Target, an Lsr2 family protein: MATKTIITFHDDLDGTEAHQTVSFSVEGTSYEIDLSDAHAEQLRSALGPYAAAARGVKGTRKTRSPQPENEKVRAWAKENGIHVASRGAVSRKVVELYRSRS
Binder, the starting design, a minibinder of 85 residues: MPSKEELNRQAFELLRMFARFVREVGLDSDDPELRRFARRMATEIIRLLIYIAGNPEIDEEYVRRRMEETRRRLKELYEKVKKNH

Structure prediction before any mutation:
């Protein structure tokens, strides 16, 4: 029997459903917080003037990848019953689930 | 009345002050109460940042009270760490 696994995350601020994980670093301390789409957008807006710290995640050799990997992650998430936004960045927790799918 | 940009800068400065403190104190201590308190502090500052960004009209008194409370709790945390030293 195929089992459909639905994984939901909760907003760290109010416990409602979260669809994104926002990661950033300040003064050498790293923060990771699960947020609704609205809260995530608001936090990114608040951090925008200081966004250089948020880019401190140096996993790549280039400044920004326009790769369509987000499209693959969204498709996989929908197939597995995981809610994702139709636009914008995909939650890191969802990306990690995608990457560990095998 | 301070602008949203200025209030945002002030709240971010509180987060910076707290982050420096956390890094210097080392939240990998064996005191789980201290770790929990520090996590709550970070969450409260982030909540304030979101409030400032998300509200078209800001209640200046509310923001001022929240910032003052945050500074007071930072002082409490500092005293707890100093007492253990």
């Amino acid at each position: 029997m195929a089992t459909k696994t639905i994984i939901t995350f909760h907003d760290d601020l109010d416990g409602t459903e979260a669809h994104q994980t926002v990661s950033f670093s300040v003064e050498g301390t790293s923060y990771e917080i699960d947020l609704s789409d609205a809260h995530a957008e608001q936090l990114r807006s608040a951090l925008g003037p200081y966004a250089a710290a948020a880019r401190g995640v140096k996993g790549t050799r280039k400044t920004r990848s326009p790769q369509p990997e987000n499209e693959k992650v969204r498709a996989w998430a929908k197939e597995n019953g995981i809610h994702v936004a139709s636009r914008g960045a995909v939650s890191r927790k969802v990306v990690e689930l995608y990457r560990s799918r095998s | 009345m301070p602008s949203k940009e200025e209030l945002n800068r002030q709240a971010f400065e509180l987060l910076r002050m707290f982050a420096r403190f956390v890094r210097e104190v080392g939240l990998d201590s064996d005191d789980p109460e201290l770790r929990r308190f520090a996590r709550r502090m970070a969450t409260e500052i982030i909540r304030l940042l979101i409030y400032i960004a998300g509200n078209p009209e800001i209640d200046e008194e509310y923001v001022r009270r929240r910032m003052e409370e945050t500074r007071r709790r930072l002082k409490e945390l500092y005293e707890k760490v100093k007492k253990n030293h």

Lsr2 proteins are known for binding and organizing DNA in mycobacteria and their relatives. The structures and the outcomes below were all computed, not measured: each verdict on binding is a forecast drawn from a modelled interface.

The site on the target was mostly greasy, with charge at its edges. Phe24, Val26, Tyr31 and Ile33 came from its strands, and Leu43, Ala46 and Leu47 from a helix. Tyr50 and Leu13 sat in loops, as did the acidic Glu27.

The binder met this surface with two helices. On helix 1, Phe12 and Leu15 lay against the greasy patch, while Arg16 and Arg20 formed salt bridges with the target's Glu27. On helix 2, Ala42, Ile46, Leu49, Ile50 and Ala53 made further contacts, and Arg47 reached Leu13. This starting design was the first current lead, and each mutant was compared with the lead of its moment.

## Mutant 1: Leu49Trp + Ile50Met

Both changes fell on helix 2. Leu49 touched the target's Ala46. Its neighbor Ile50 was buried deeper, against Leu13, Leu35, His39, Gln42 and Leu43.

For this entry, predicted binding deteriorated badly relative to the current lead, which stayed in place. The model settled on no reliable arrangement, so there were no new contacts to read. Tryptophan is much bulkier than leucine and may have crowded the helix, but the two changes were never separated.

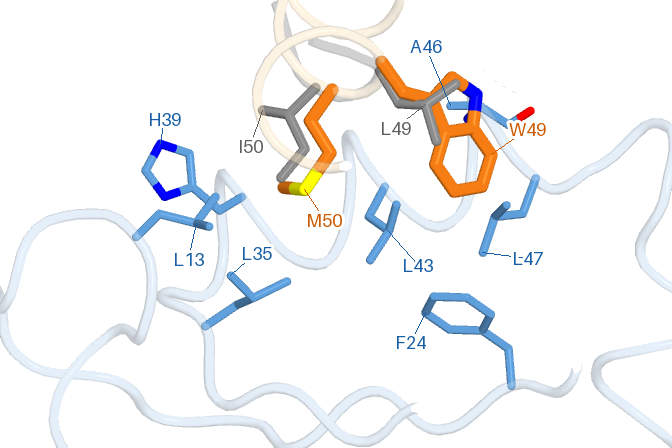
Close-up of Leu49Trp + Ile50Met, laid onto the earlier design's pose, with target residues including Leu13, His39, Leu43 and Ala46. In every panel, a dashed line is a polar contact in that particular model; some don't hold up in repeat predictions, and the text doesn't count them.

## Mutant 2: Leu15Met

Leu15, in the middle of helix 1, rested on the target's Phe24, Val26 and Tyr31.

With Leu15Met, predicted binding held about steady, and the starting design remained the lead. Met15 kept Phe24 and Val26 but lost Tyr31, which Ala19 also let go. Phe18 and Ala42 picked up the target's Ile7. Methionine is greasy and similar in size to leucine, which probably explains the small effect.

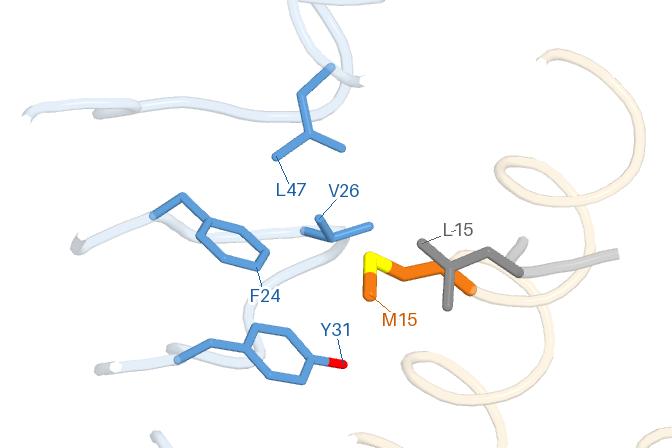
Close-up of Leu15Met with target residues Phe24, Val26, Tyr31 and Leu47.

## Mutant 3: Asn8Gly + Thr43Ile

Asn8, near the start of helix 1, lay against the target's Ala46, and its side chain hydrogen-bonded to that residue's backbone. Thr43, on helix 2, only skirted Asp12 and Leu13.

Against the target, the Asn8Gly + Thr43Ile variant was predicted to perform about on par with the current lead, which was kept. Gly8 made a backbone hydrogen bond to Tyr50, while Ile43 still only skirted its neighbors. Elsewhere, the binder's Arg39 gained a salt bridge with Asp12 and a hydrogen bond to the backbone of Glu32. Phe12 lost Val26, Leu49 lost Ala46 and Ala53 lost Gln42. These gains and losses may have roughly cancelled.

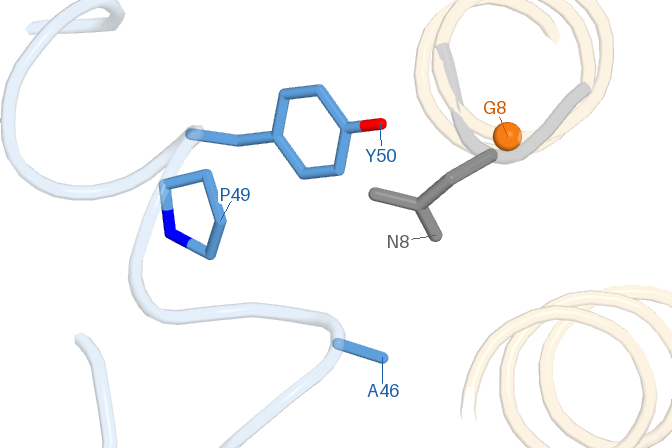
Close-up of Asn8Gly with target residues Ala46, Pro49 and Tyr50.

## Mutant 4: Arg9Gln + Phe12Leu

Arg9 sat at the margin, close to the target's Tyr50. Phe12, one turn further along helix 1, pressed its ring against Val26, Leu47 and Tyr50.

Given Arg9Gln + Phe12Leu, the binder would likely bind the target much worse, so the lead did not change. No dependable placement emerged from the model. Losing an aromatic ring from a greasy pocket is a plausible cause, but this pair alone could not show how much each change mattered.

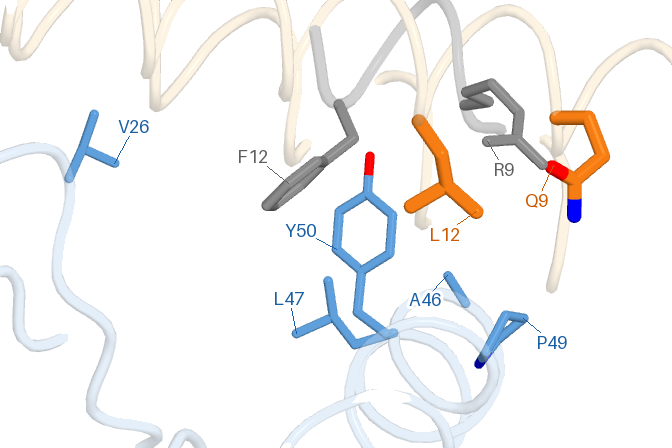
Close-up of Arg9Gln + Phe12Leu with target residues Val26, Ala46, Leu47, Pro49 and Tyr50.

## Mutant 5: Phe12Leu

Here the Phe12 change was made alone, on the same lead. The old ring again covered Val26, Leu47 and Tyr50 of the target.

In the entry for Phe12Leu, predicted binding deteriorated relative to the current lead, though less severely than in the pair. The lead was retained, and the new contacts could not be read with confidence. Leucine is greasy but smaller and not aromatic, so it probably filled this spot less well.

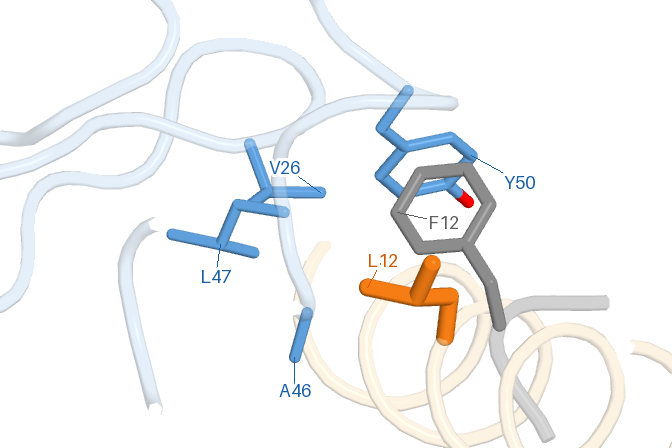
Close-up of Phe12Leu with target residues Val26, Ala46, Leu47 and Tyr50.

## Mutant 6: Met1Ser + Asn8Gly

Met1, in the loose leading end of the binder, had no steady contact with the target. Asn8 still held Ala46 through packing and its side-chain hydrogen bond.

With Met1Ser + Asn8Gly, predicted binding improved, and this mutant became the current lead. Gly8 gave up Ala46 and came only marginally near Tyr50. Phe12 gained Ala53 and Ala54 of the target, and Arg16 gained Ala53. Leu49 lost Ala46, and the binder's own Ala53 lost Gln42. The smaller glycine may have let helix 1 sit more snugly, though the two changes were not tested apart.

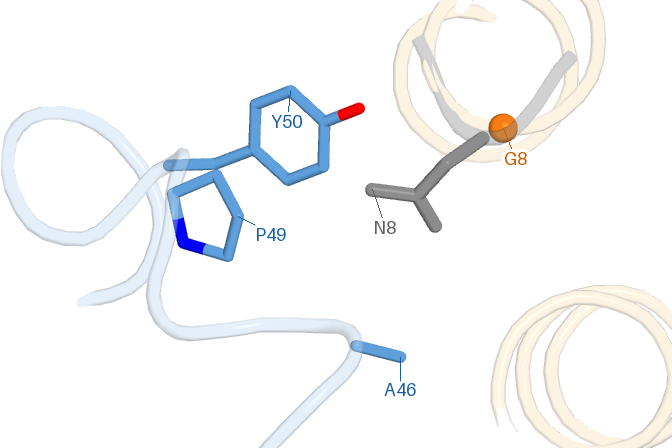
Close-up of Asn8Gly with target residues Ala46, Pro49 and Tyr50.

## Mutant 7: Ala42Gly

Ala42, on helix 2, placed its small methyl group against the target's Tyr31.

Against the target, the Ala42Gly variant was predicted to perform far worse than the current lead, which stood. The model offered no trustworthy pose. Glycine has no side chain to lay against Tyr31, and that is the likeliest reason the contacts suggest.

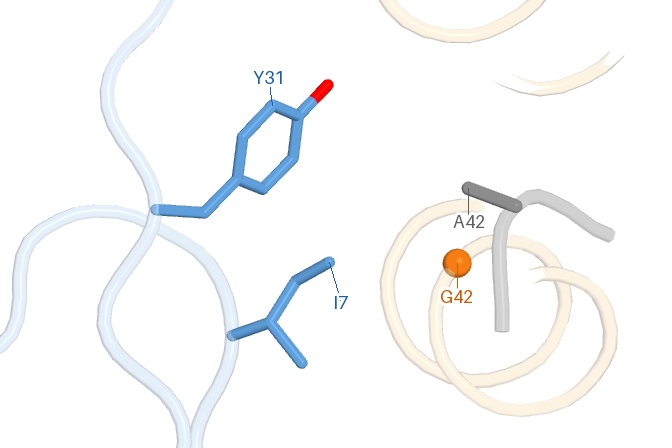
Close-up of Ala42Gly with target residues Ile7 and Tyr31.

## Mutant 8: Phe18Leu

Phe18, on helix 1, sat at the edge of the interface, just within reach of the target's Tyr31.

Given Phe18Leu, the binder would likely bind the target better, and the mutant became the current lead. Leu18 stayed as marginal to Tyr31 as Phe18 had been, and Arg23 lost its contact with Thr29. Nothing in these contacts explains the gain.

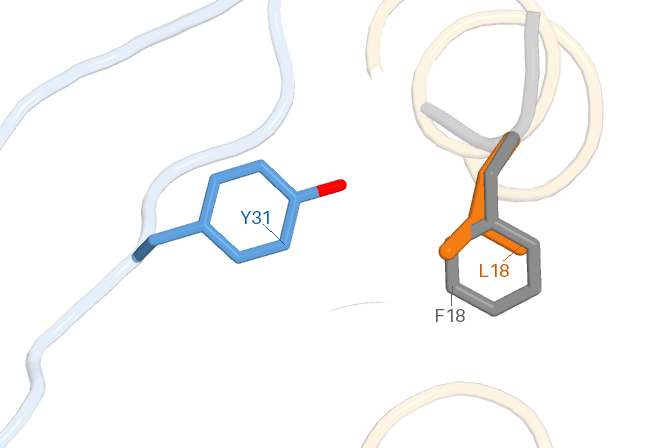
Close-up of Phe18Leu with target residue Tyr31.

## Mutant 9: Glu5Arg + Ala53Leu

Glu5, early in helix 1, lay loosely near the target's Tyr50. The binder's Ala53, on helix 2, now rested on Ala46.

For this entry, predicted binding deteriorated sharply relative to the current lead, which was kept. The binder could not be placed with any confidence. Leucine is larger than alanine and may have been too big beside Ala46, but the charge reversal at position 5 could also have contributed.

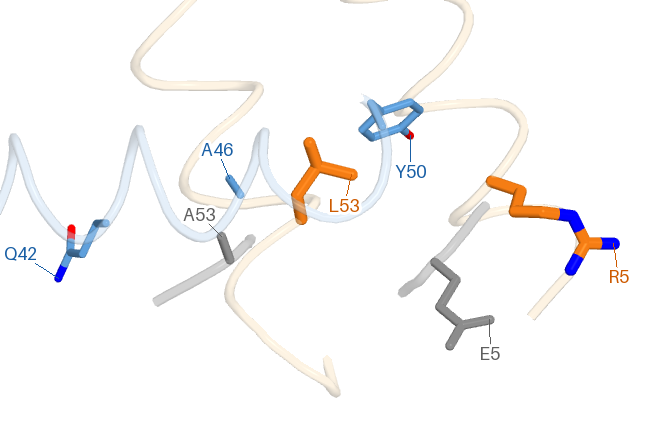
Close-up of Glu5Arg + Ala53Leu with target residues Gln42, Ala46 and Tyr50.

## Mutant 10: Leu15Ala

Leu15 returned to the test, this time on the newer lead, where it touched the target's Phe24 and Tyr31.

With Leu15Ala, predicted binding weakened greatly, and the lead was unchanged. No firm set of contacts came back. Alanine is probably too short to fill the space leucine had occupied, whereas the longer methionine had roughly held its own on the starting design.

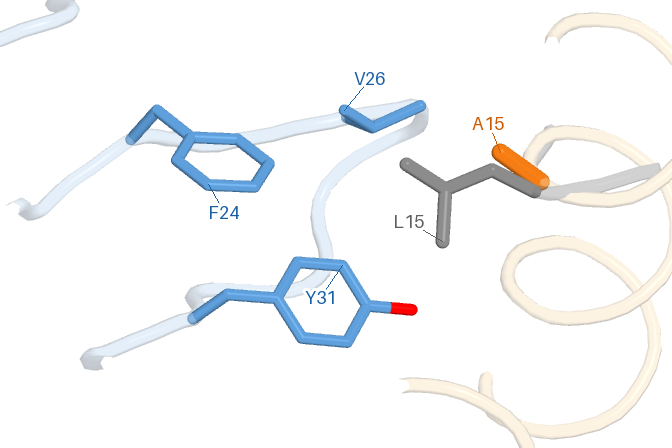
Close-up of Leu15Ala, laid onto the earlier design's pose, with target residues Phe24, Val26 and Tyr31.

## Mutant 11: Thr43Ile

Thr43 was still the original residue in the lead, skirting the target's Asp12 and Leu13. The same change had appeared earlier alongside Asn8Gly; here it was made on a lead that already carried Gly8, Ser1 and Leu18.

Against the target, the Thr43Ile variant was predicted to perform far better than the current lead, and it took over that role. Ile43 now lay firmly against Asp12 and Ile33, while Ile50 gave up Leu13 and His39. Isoleucine is greasier than threonine and so probably suits Ile33 better. In the earlier pair it had not settled there, and the contacts don't say why.

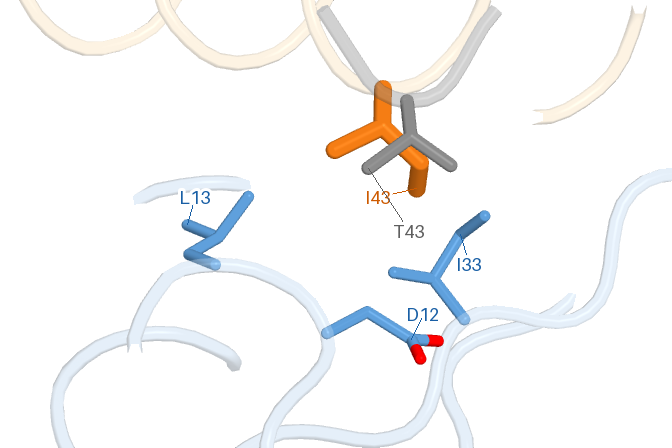
Close-up of Thr43Ile with target residues Asp12, Leu13 and Ile33.

## Mutant 12: Ile50Arg

Ile50, on helix 2, by now rested on the target's Gln42 and Leu43.

Given Ile50Arg, the binder would likely bind the target far worse, so the lead held its place. The model found no convincing way to dock it. A long, charged side chain is a poor substitute for a greasy one against Leu43, which may account for the drop.

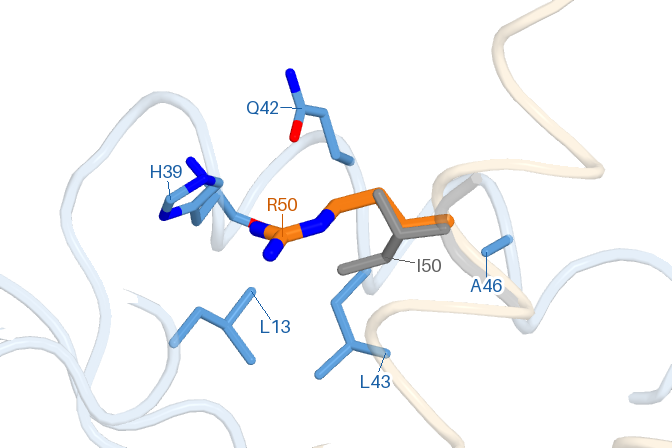
Close-up of Ile50Arg, laid onto the earlier design's pose, with target residues Leu13, His39, Gln42, Leu43 and Ala46.

## Mutant 13: Tyr78Glu

Tyr78 belonged to helix 3 and had no steady contact with the target.

In the entry for Tyr78Glu, predicted binding persisted nearly unchanged relative to the current lead, which was not replaced. Glu78 made no steady contact either. Its distance from the target probably explains the indifference.

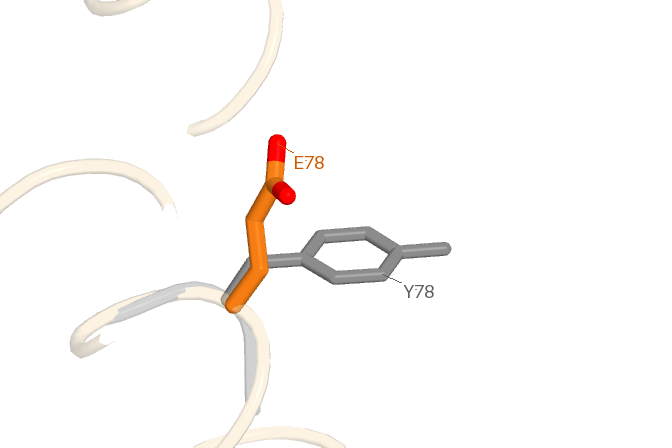
Close-up of Tyr78Glu, with no target residue close enough to be drawn.

## Mutant 14: Ile46Leu

Ile46, on helix 2, lay against the target's Ile33 and Leu43.

With Ile46Leu, predicted binding held about steady, and the lead stayed as it was. Leu46 kept both contacts and added Phe24, while Ile43 lost Asp12. Leucine and isoleucine are equally large and similarly greasy, so a small effect is unsurprising.

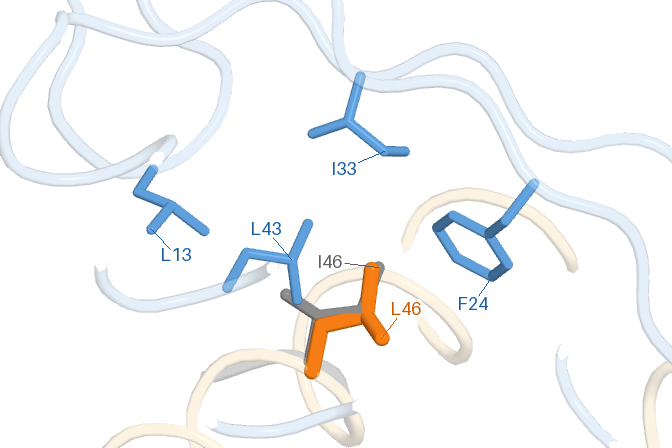
Close-up of Ile46Leu with target residues Leu13, Phe24, Ile33 and Leu43.

## Mutant 15: Arg47Asp

Arg47, on helix 2, packed against the target's Leu13, and its side chain hydrogen-bonded to that residue's backbone.

Against the target, the Arg47Asp variant was predicted to perform worse than the current lead, which remained. Asp47 only grazed Leu13, and the hydrogen bond was gone. Ala19 gained Thr29 and a backbone hydrogen bond to Tyr31, but Ile43 lost Ile33. The shorter, acidic side chain probably could not replace arginine's hold on Leu13.

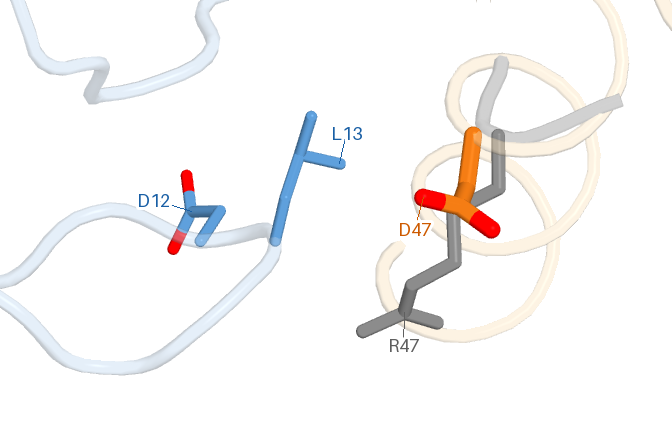
Close-up of Arg47Asp with target residues Asp12 and Leu13.

## Mutant 16: Phe12Leu + Leu15Met

Both changes were on helix 1. In this lead, Phe12 covered Val26, Leu47, Tyr50, Ala53 and Ala54 of the target, and Leu15 touched Phe24 and Tyr31.

Given Phe12Leu + Leu15Met, the binder would likely bind the target much worse, and the lead was kept. Again the model committed to no pose. Loss of the aromatic ring is a reasonable suspect, since Phe12Leu alone had been predicted to hurt the starting design, but this pair does not divide the blame.

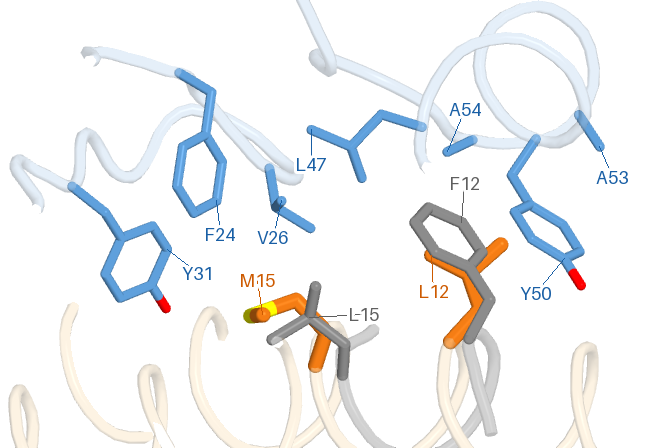
Close-up of Phe12Leu + Leu15Met with target residues including Phe24, Tyr31, Leu47 and Tyr50.

## Mutant 17: Ala42Leu

Ala42 still rested on the target's Tyr31, and this change made the side chain larger.

In the entry for Ala42Leu, predicted binding was about the same as the current lead's, and the lead was not replaced. Leu42 touched Tyr31 and added Ile33. Ile43 and Ile46 gained Leu13, but Ile43 lost Asp12 and Ile33, and Leu15 lost Tyr31. The larger side chain seems to have traded contacts rather than added to them.

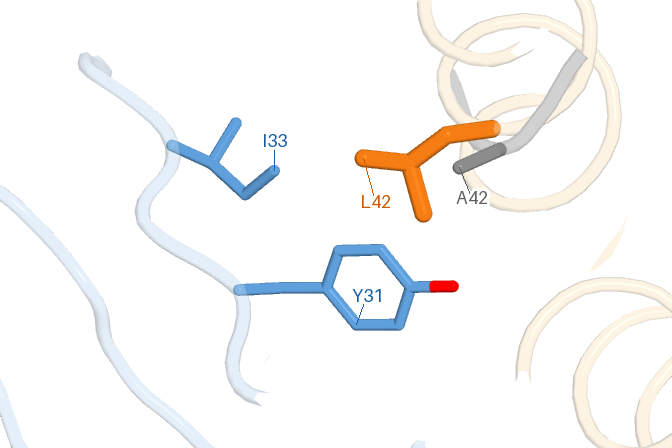
Close-up of Ala42Leu with target residues Tyr31 and Ile33.

## The overall best

The best design was the lead set by Thr43Ile. It differed from the start by Met1Ser, Asn8Gly, Phe18Leu and Thr43Ile, and was predicted to bind far better than the starting design.

Final binder: SPSKEELGRQAFELLRMLARFVREVGLDSDDPELRRFARRMAIEIIRLLIYIAGNPEIDEEYVRRRMEETRRRLKELYEKVKKNH

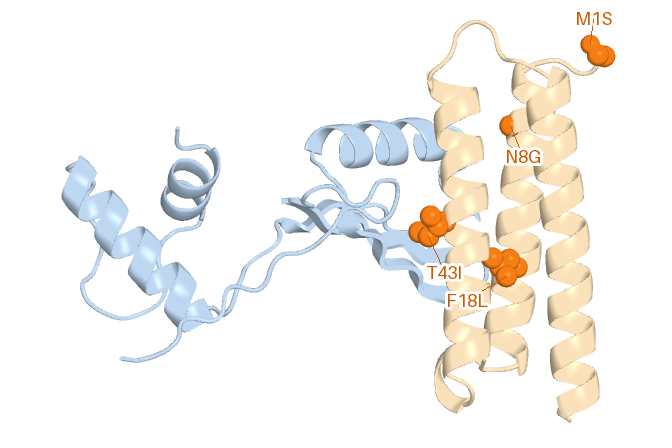
The whole final complex, with the target in pale blue, the binder in pale orange and the side chains that differ from the start as orange spheres.

## What this target wants from a binder

The predictions favor a greasy core on two helices. Position 12 wants an aromatic ring: phenylalanine spanned Val26, Leu47 and Tyr50, and leucine did worse. Position 15 wants a long, greasy side chain; leucine served, methionine roughly matched it on the starting design, and alanine fell far short.

On helix 2, position 46 accepted isoleucine or leucine. Position 43 favored isoleucine over threonine in the later lead, though not visibly when first tried with Asn8Gly. Position 50 should stay greasy and uncharged. Position 42 needs some side chain against Tyr31: alanine and leucine were about equal, and glycine was much worse.

Around the rim, arginine suits position 47, where aspartate lost ground. Arg16 and Arg20 paired with Glu27, and in the final model Arg39 paired with Asp12. Those three were never varied, so their value is inferred from charge alone.

Some lessons stay tentative. Glycine at position 8 appeared only alongside other changes, and leucine at position 18 helped for no visible reason. Bulk at positions 49 and 53 looks risky, but it was tried only in pairs. Above all, the predictions advise against shrinking the greasy contacts or placing charge among them.